# Shaping a nanobody against a Sel1 repeat protein

An aspartate sits on one helix of the target, a turn away from a leucine, and takes hydrogen bonds from the CDR2 loop of the starting nanobody. The target is a Sel1 repeat family protein from Pseudomonadota. All structures and binding effects here are model predictions, and experiments could show something different.

Target sequence: MGQLDHKYISERMAAAEAGKADALYDLGLLYATGQGVDIDLVEAHKWFNLASVRGIRRALIDRAELARDMSPAEVAEAQRQAREWLSCH

Starting nanobody: EVQLVESGGGLVQPGGSLRLSCAASGYTFRILIMGWYRQAPGKGREFVAAINAGGSTYYADSVKGRFTISRDNSKNTVYLQMNSLRAEDTAVYYCAAAGLGRKESNYWGQGTQVTVSS

The two are predicted to dock like this:
């Protein structure tokens, strides 16, 4: 159960689609902590990866800590999704 | 075990101000989101405000413009500045914290009472 309403989450998604680095990081945090969305480590890893590419260095630390709880297959899928996202944005 | 200790609650007149504090200790993981919830008598617990590790803040519509959340990262302490208080702000205010990949949702403090009354 999330603590944030859908309006905030939709706004962060829109900002992330526009490439805003802080929004990418915020999405990673939402999925990693289950705030407003169900916890999803693949999504969180993807968004942290993208945030780091766009200059948010703390996202590298959070991504690494997250990966410790992920299988190699989950990490590979998150990386695949990040590459796909970058090809369209 | 994570412990969250709230302070700063009390009795205040309508239109007044209070500043709540919540200090986190005993954690073995990075705390990434901290925030405040409140529960009035006979009602469910409701979200008030949150701040994340990147500094982004979020507020319930009912408190926007009156409450300000901030964080002292050096002490892992979050503050809630409450201005222009109203009778409907009367509640027990709970601090909450969340970290990476936790199976359980939030860690909670024991709460601090805020009463807005003439």
């Amino acid at each position: 159960m999330g603590q944030l309403d859908h309006k905030y989450i939709s706004e962060r998604m829109a900002a992330a689609e526009a490439g805003k680095a802080d929004a990418l990081y915020d999405l990673g945090l939402l999925y990693a902590t289950g705030q407003g969305v169900d916890i999803d480590l693949v999504e969180a890893h993807k968004w942290f990866n993208l945030a780091s590419v766009r200059g948010i260095r703390r996202a590298l630390i959070d991504r690494a800590e997250l990966a410790r709880d992920m299988s190699p297959a989950e990490v590979a899928e998150a990386q695949r999704q990040a590459r796909e996202w970058l090809s369209c944005h | 075990e994570v412990q969250l200790v709230e302070s700063g609650g009390g009795l205040v007149q309508p239109g007044g101000s209070l500043r709540l504090s919540c200090a986190a200790s005993g954690y073995t993981f990075r705390i990434l989101i901290m925030g405040w919830y409140r529960q009035a008598p006979g009602k469910g617990r409701e979200f008030v405000a949150a701040i994340n590790a990147g500094g982004s803040t979020y507020y319930a519509d009912s408190v926007k413009g009156r409450f300000t959340i901030s964080r002292d990262n050096s002490k892992n302490t979050v503050y809630l500045q409450m201005n222009s208080l109203r009778a409907e702000d009367t509640a027990v205010y709970y601090c909450a914290a969340a970290g990476l990949g936790r199976k359980e949702s939030n860690y909670w403090g024991q709460g601090t009472q805020v009463t807005v009354s003439s």

Numbering runs sequentially along each chain, without an antibody scheme. Substitutions are always in the binder, and each variant is built on and compared with the parent sequence, the best design so far.

## CDR2 and CDR3 along the target helices

What do N52D, S56N, G99D and N106G do together? Binder N52 and S56 hydrogen-bond to target D26, G99 grazes target A32 and T33, and N106 bonds to target Q35. The variant underperforms badly in silico, and no reliable pose emerges. Placing an aspartate beside target D26 plausibly causes repulsion, though any of the substitutions could contribute.

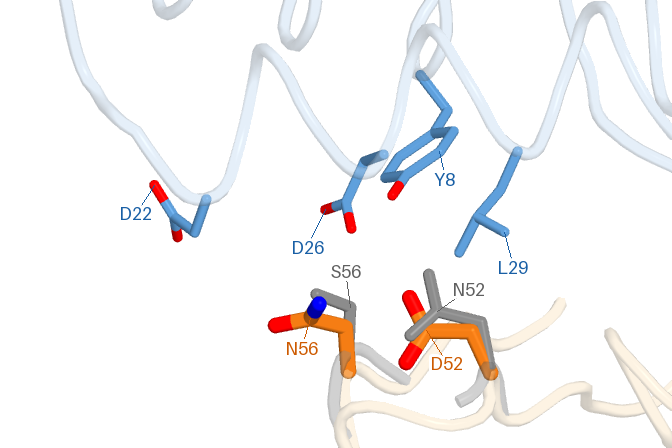
N52D and S56N laid onto the parent's pose near target D26 and L29, with old side chains gray, new ones orange and target residues blue. In every panel, a dashed line is a polar contact in that particular model; some don't hold up in repeat predictions, and the text doesn't count them.

How does S56Y fare with N106D? The original side chains hydrogen-bond to target D26 and Q35, respectively. The pair is predicted to be tolerated, without gain, and is not kept. The tyrosine lies against target Y8, R12 and D26 and bonds to target E11, while the aspartate retains the bond to target Q35. Extra contacts need not improve a design.

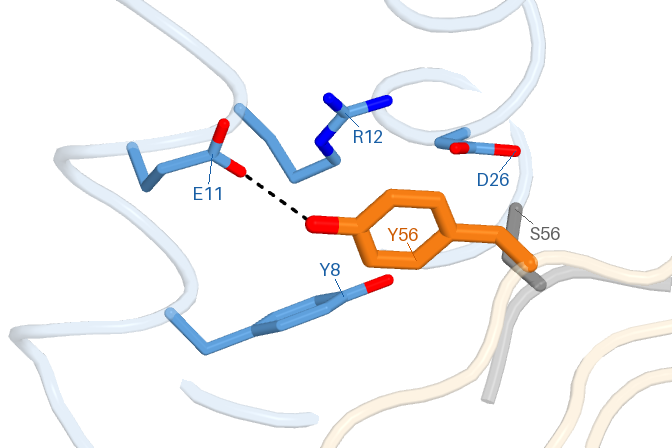
S56Y among target Y8, E11, R12 and D26.

What follows from A53P and L100I? Binder A53 only brushes target Y25, L29 and R58, while L100 rests on target F48, D62 and E65. This variant outperforms in silico and becomes the parent sequence. The proline settles against target Y25 and L29, and the isoleucine against target E65 and L66. Better nonpolar packing or a stiffer CDR2 may help, but neither substitution is isolated.

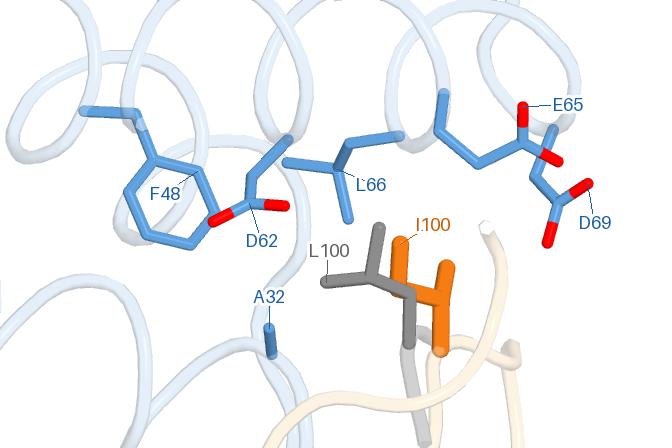
L100I near target F48, D62, E65 and L66.

## The loops around the target's N-terminus and central helix

What happens with F29L, A98G, E104S and N106V? Binder F29 contacts target E65, and A98 contacts target M1 and T33. Binder E104 skims the region from target T33 to I39, and N106 skims target M1. The combination is predicted to be severely damaging. The glycine hardly reaches target M1 and T33, while other contacts change little, so losing alanine's methyl group may matter.

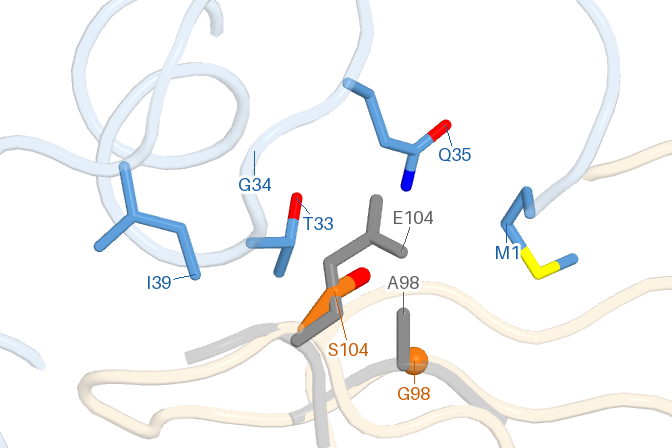
A98G and E104S beside target M1, T33, Q35 and I39.

And F29I, Y58S, A96I and A98T? Binder F29 meets target E65, and Y58 lies against target L4 and Y8, hydrogen-bonding to the latter. Binder A96 grazes target M1, while A98 sits on target M1 and T33. A far weaker binder is expected, and its pose is uncertain. Removing the aromatic ring or crowding the alanine sites could be responsible.

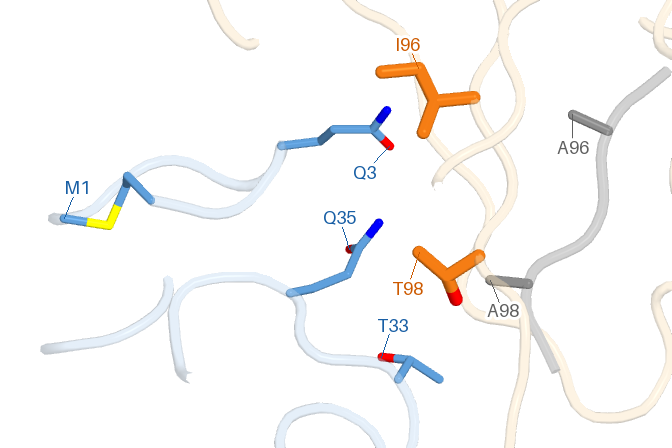
A98T and A96I near target M1, Q3, T33 and Q35.

Does pairing N52T with N106D change anything? Binder N52 bonds to target D26 and touches target L29, while N106 lies at the edge of target M1. In silico, the pair underperforms by a wide margin. The threonine keeps the bond but loses the leucine contact, the aspartate approaches target D5, and binder R30 and I100 lose packing against target E65. Repulsion may contribute, although N106D is tolerated alongside S56Y in the starting background.

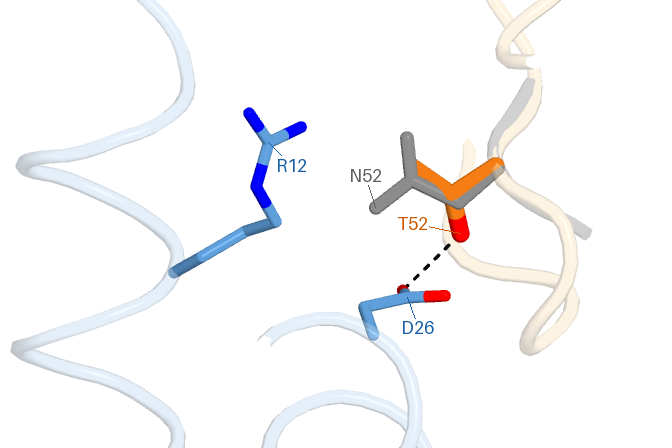
N52T near target R12 and D26, with the old binder laid onto the new pose.

## The patch around target Y25 and R58

What comes of G54I with E104G? Binder G54 scarcely reaches target Y25 and R58, and E104 only skirts target T33, G34, Q35 and I39. The variant is expected to be a stronger binder, and both substitutions carry forward. The isoleucine nestles against target Y25, I56 and R58, and binder Y58 gains a bond to target D5. Covering this patch is a plausible benefit, though removing the glutamate may also count.

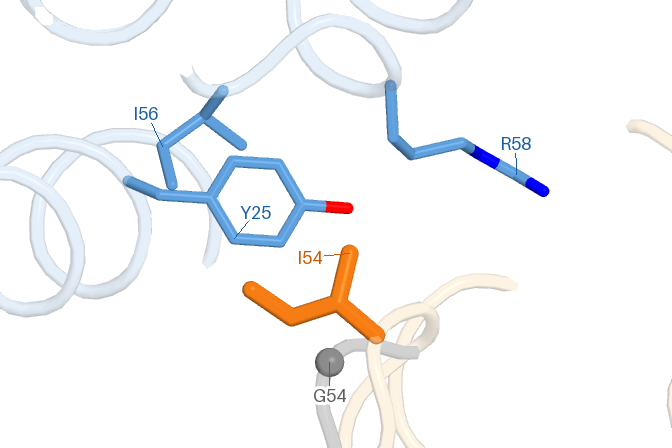
G54I beside target Y25, I56 and R58.

How do L32F and I54V compare with this parent sequence? Binder L32 touches target L29, T33 and D62, and I54 covers target Y25, I56 and R58. The pair underperforms in silico. The phenylalanine trades target T33 for F48, and the shorter valine no longer reaches target I56. Either the added bulk or the reduced coverage could explain the decline.

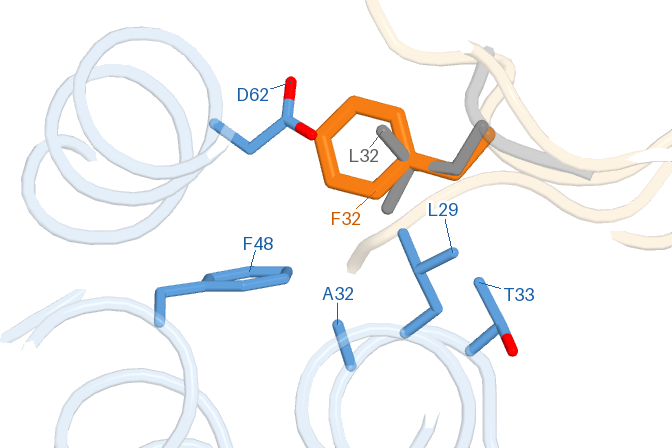
L32F among target L29, T33, F48 and D62.

## CDR2 and the acidic helix around target E65

What is the effect of P53V with I100L? Binder P53 rests on target Y25, L29 and R58, and I100 on target E65 and L66. The variant performs about equally in silico, so the parent sequence stays. The valine keeps target Y25 and R58, and the leucine keeps target E65 and L66. Similar nonpolar side chains appear to do similar work here.

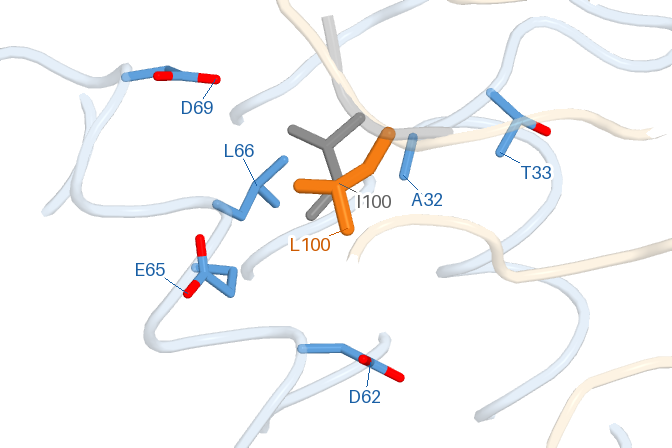
I100L near target D62, E65, L66 and D69.

Where do N52A and I100F lead? Binder N52 bonds to target D26 and contacts target L29, while I100 meets target E65 and L66. A weaker binder is expected. The alanine loses the bond and most of its contact, whereas the phenylalanine additionally reaches target A32 and D62. Binder S56 picks up a bond to target D26, but lost packing elsewhere, including on target L4 and I56, may outweigh the gains.

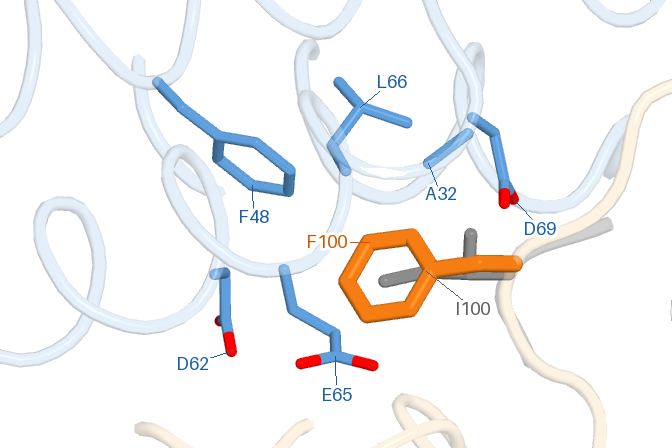
I100F among target A32, D62, E65 and L66.

What about N52V, P53L, Y58L and I100H? The three CDR2 residues engage target D26 and L29, the Y25 and R58 patch, and L4, D5 and Y8, respectively. Binder I100 leans on target E65 and L66. The set is predicted to be highly damaging. Hydrogen bonds to target D26 and D5 vanish, CDR2 packing thins, and binder R30 loses its salt bridges. The histidine's added contact with target A32 apparently cannot compensate.

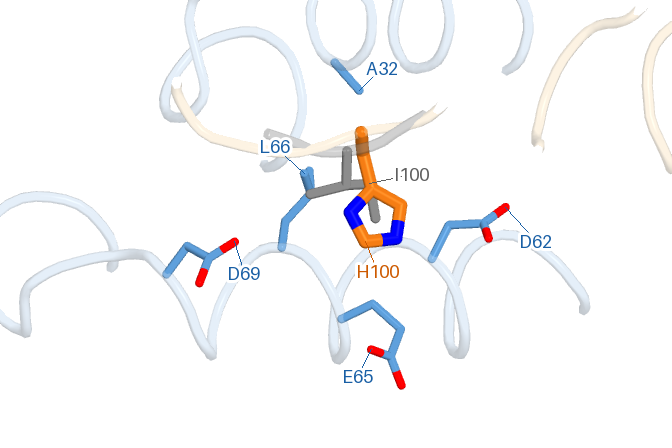
I100H near target A32, E65 and L66.

How does the interface respond to R30K, Y58L, I100P and K103E? Binder R30 forms salt bridges with target E65 and D69, and Y58 engages target L4, D5 and Y8. Binder I100 contacts target E65 and L66, and K103 grazes target I39. This variant underperforms heavily in silico. Without a dependable pose, a lost ring, a proline-distorted loop and added negative charge are only candidate explanations.

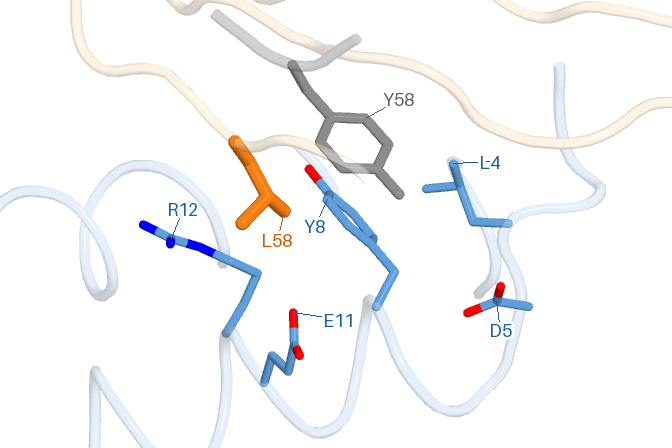
Y58L beside target L4, D5 and Y8.

## The central surface around target L29 and T33

What do P53E, Y58F, G99D and G101N bring? Binder P53 covers target Y25, L29 and R58, and Y58 meets target L4, D5 and Y8. Both glycines lie loosely near target A32. The result is expected to be a much weaker binder. The glutamate forms a salt bridge with target R58 but sits near target D62 and gives up nonpolar contacts, while the phenylalanine loses target L4 and D5. Those costs may exceed the bridge's value.

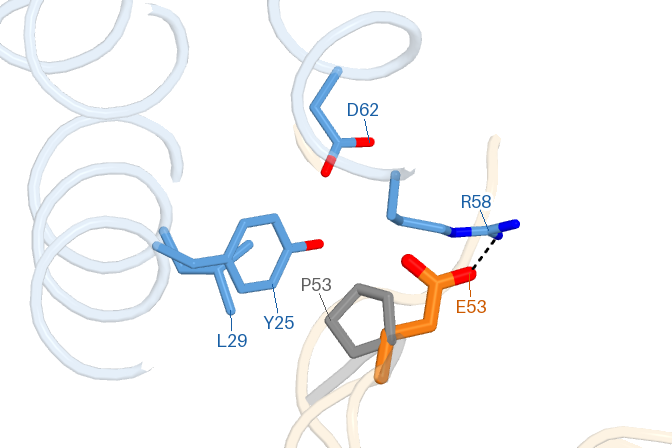
P53E among target Y25, L29, R58 and D62.

How do I31F, N52K, I54W and G99N turn out? Binder I31 brushes target R58, and G99 brushes target A32 and T33. Binder N52 engages target D26 and L29, and I54 covers target Y25, I56 and R58. Together they are predicted to be very damaging, and the complex cannot be placed with confidence. Every replacement is larger, so crowding is one possibility.

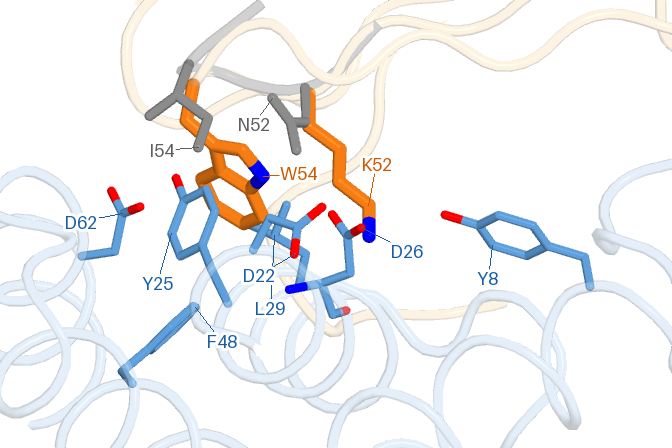
I54W and N52K laid onto the parent's pose near target D22, Y25, D26 and L29.

What if I33D accompanies N106Y? Binder I33 rests on target L29, and N106 has slight contact with target Q35. The variant underperforms sharply in silico. The aspartate hydrogen-bonds to target Q35 and the tyrosine meets target M1, but the pose shifts, separating binder R30 from target E65 and binder F47 from target L4. The new contacts seem to come at the expense of established ones.

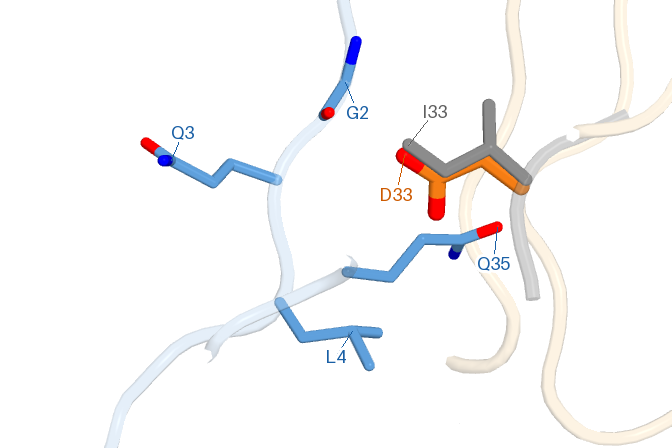
I33D near target L4 and Q35, with the old binder laid onto the new pose.

What results from F29S, I33L, N52T and S56T? Binder F29 touches target E65, I33 and N52 touch target L29, N52 also bonds to target D26, and S56 has no steady partner. The combination is predicted to be advantageous and becomes the parent sequence. Binder L33 reaches target M1, L4, L29 and Q35, T52 lies on target L29, and T56 takes over the bond to target D26. This handover and the broader packing may explain why N52T fares better here than with N106D.

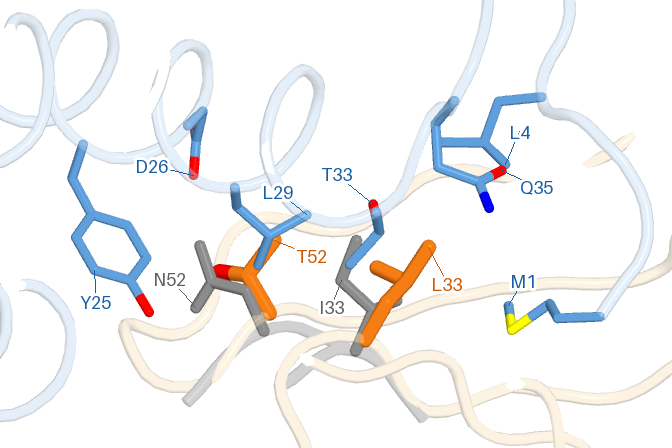
I33L and N52T among target M1, L4, D26, L29 and Q35.

## Across the two flanks of the site

How does the design take S29V, P53V, I100L and K103R? Binder S29 and K103 graze target E65 and I39, respectively. Binder P53 contacts target Y25 and R58, and I100 contacts target E65 and L66. It is expected to bind more weakly. The leucine trades target L66 for D62, and binder R30 swings from target D69 toward D62, close to the positive target R58. Since P53V with I100L is tolerated earlier, the other substitutions or the changed background may be responsible.

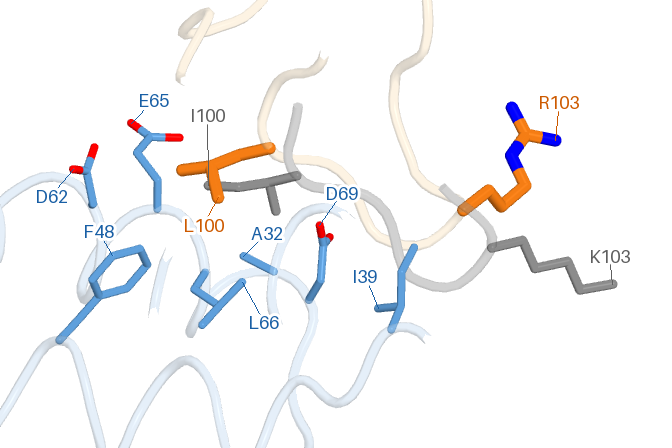
I100L and K103R near target I39, D62, E65 and L66.

What difference do L32S and G99N make? Binder L32 lies against target L29, T33 and D62, while G99 skims target A32 and T33. The pair is predicted to be tolerated, with no advantage, and is not adopted. The serine retains only target L29, and the asparagine stays peripheral. New contacts from binder T52 to target D26 and from binder I100 to target A32 and D62 may offset the loss.

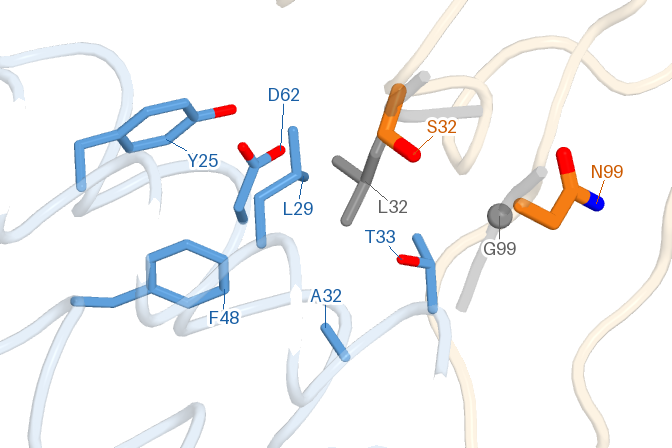
L32S and G99N beside target L29, A32, T33 and D62.

What happens with G35I, T52I, Y58R and I100W? Binder G35 grazes target M1, T52 touches target L29, Y58 covers target L4 and Y8, and I100 meets target E65 and L66. In silico, the variant greatly underperforms. Binder I52 and W100 broaden their contacts, but I35 finds no steady partner, the arginine trades target L4 for Q3, and binder L33 loses target M1 and L29. The added bulk may disturb the central packing.

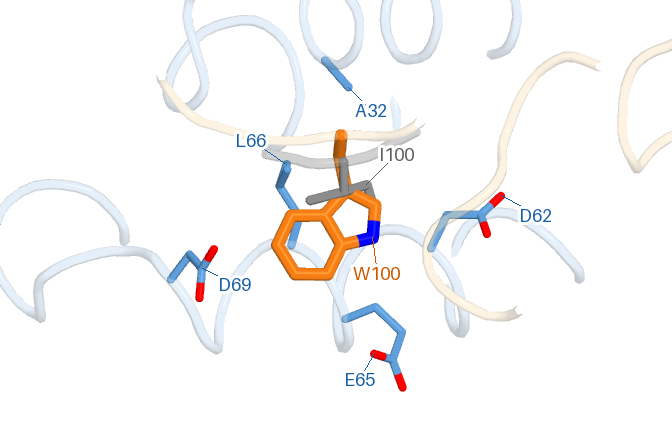
I100W among target A32, E65, L66 and D69.

## The whole interface

The best design carries F29S, I33L, N52T, A53P, G54I, S56T, L100I and E104G. It far outperforms the starting nanobody in silico, and its interface is predicted with confidence.

Final sequence: EVQLVESGGGLVQPGGSLRLSCAASGYTSRILLMGWYRQAPGKGREFVAAITPIGTTYYADSVKGRFTISRDNSKNTVYLQMNSLRAEDTAVYYCAAAGIGRKGSNYWGQGTQVTVSS

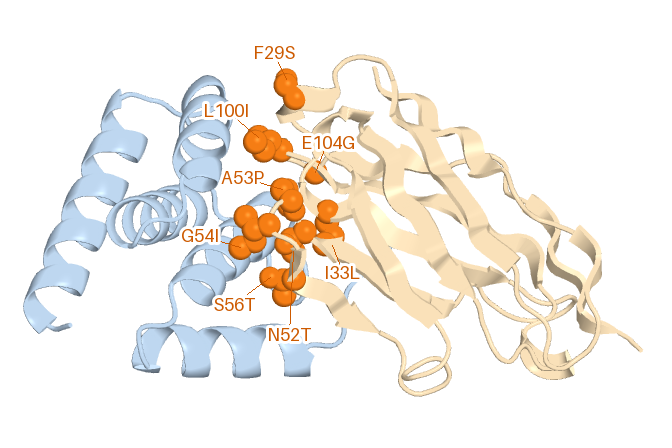
The final complex, with the target pale blue, the binder pale orange and side chains that differ from the start as orange spheres.

The predictions favor moderately sized nonpolar side chains across this site: binder L33 between target L4 and L29, P53 and I54 on target Y25 and R58, and I100 on target E65 and L66. They also favor a neutral hydrogen-bond donor for target D26, supplied by binder N52 or by T56 alongside T52. Around the rim, charges are complementary, with binder R30 facing target E65 and D69, R102 facing target E74, and D61 facing target K7.

Binder Y58, on target L4 and Y8, and the small A98, on target M1 and T33, look worth preserving, since every variant replacing either is predicted to be far weaker. The predictions also disfavor variants with acidic residues at binder positions 33, 52, 53 or 99, or an aromatic ring or proline at 100. Because the substitutions come in groups, these preferences are inferences. Overall, the predictions favor filling nonpolar patches while preserving the surrounding packing and salt bridges, and avoiding bulk or charge that displaces them.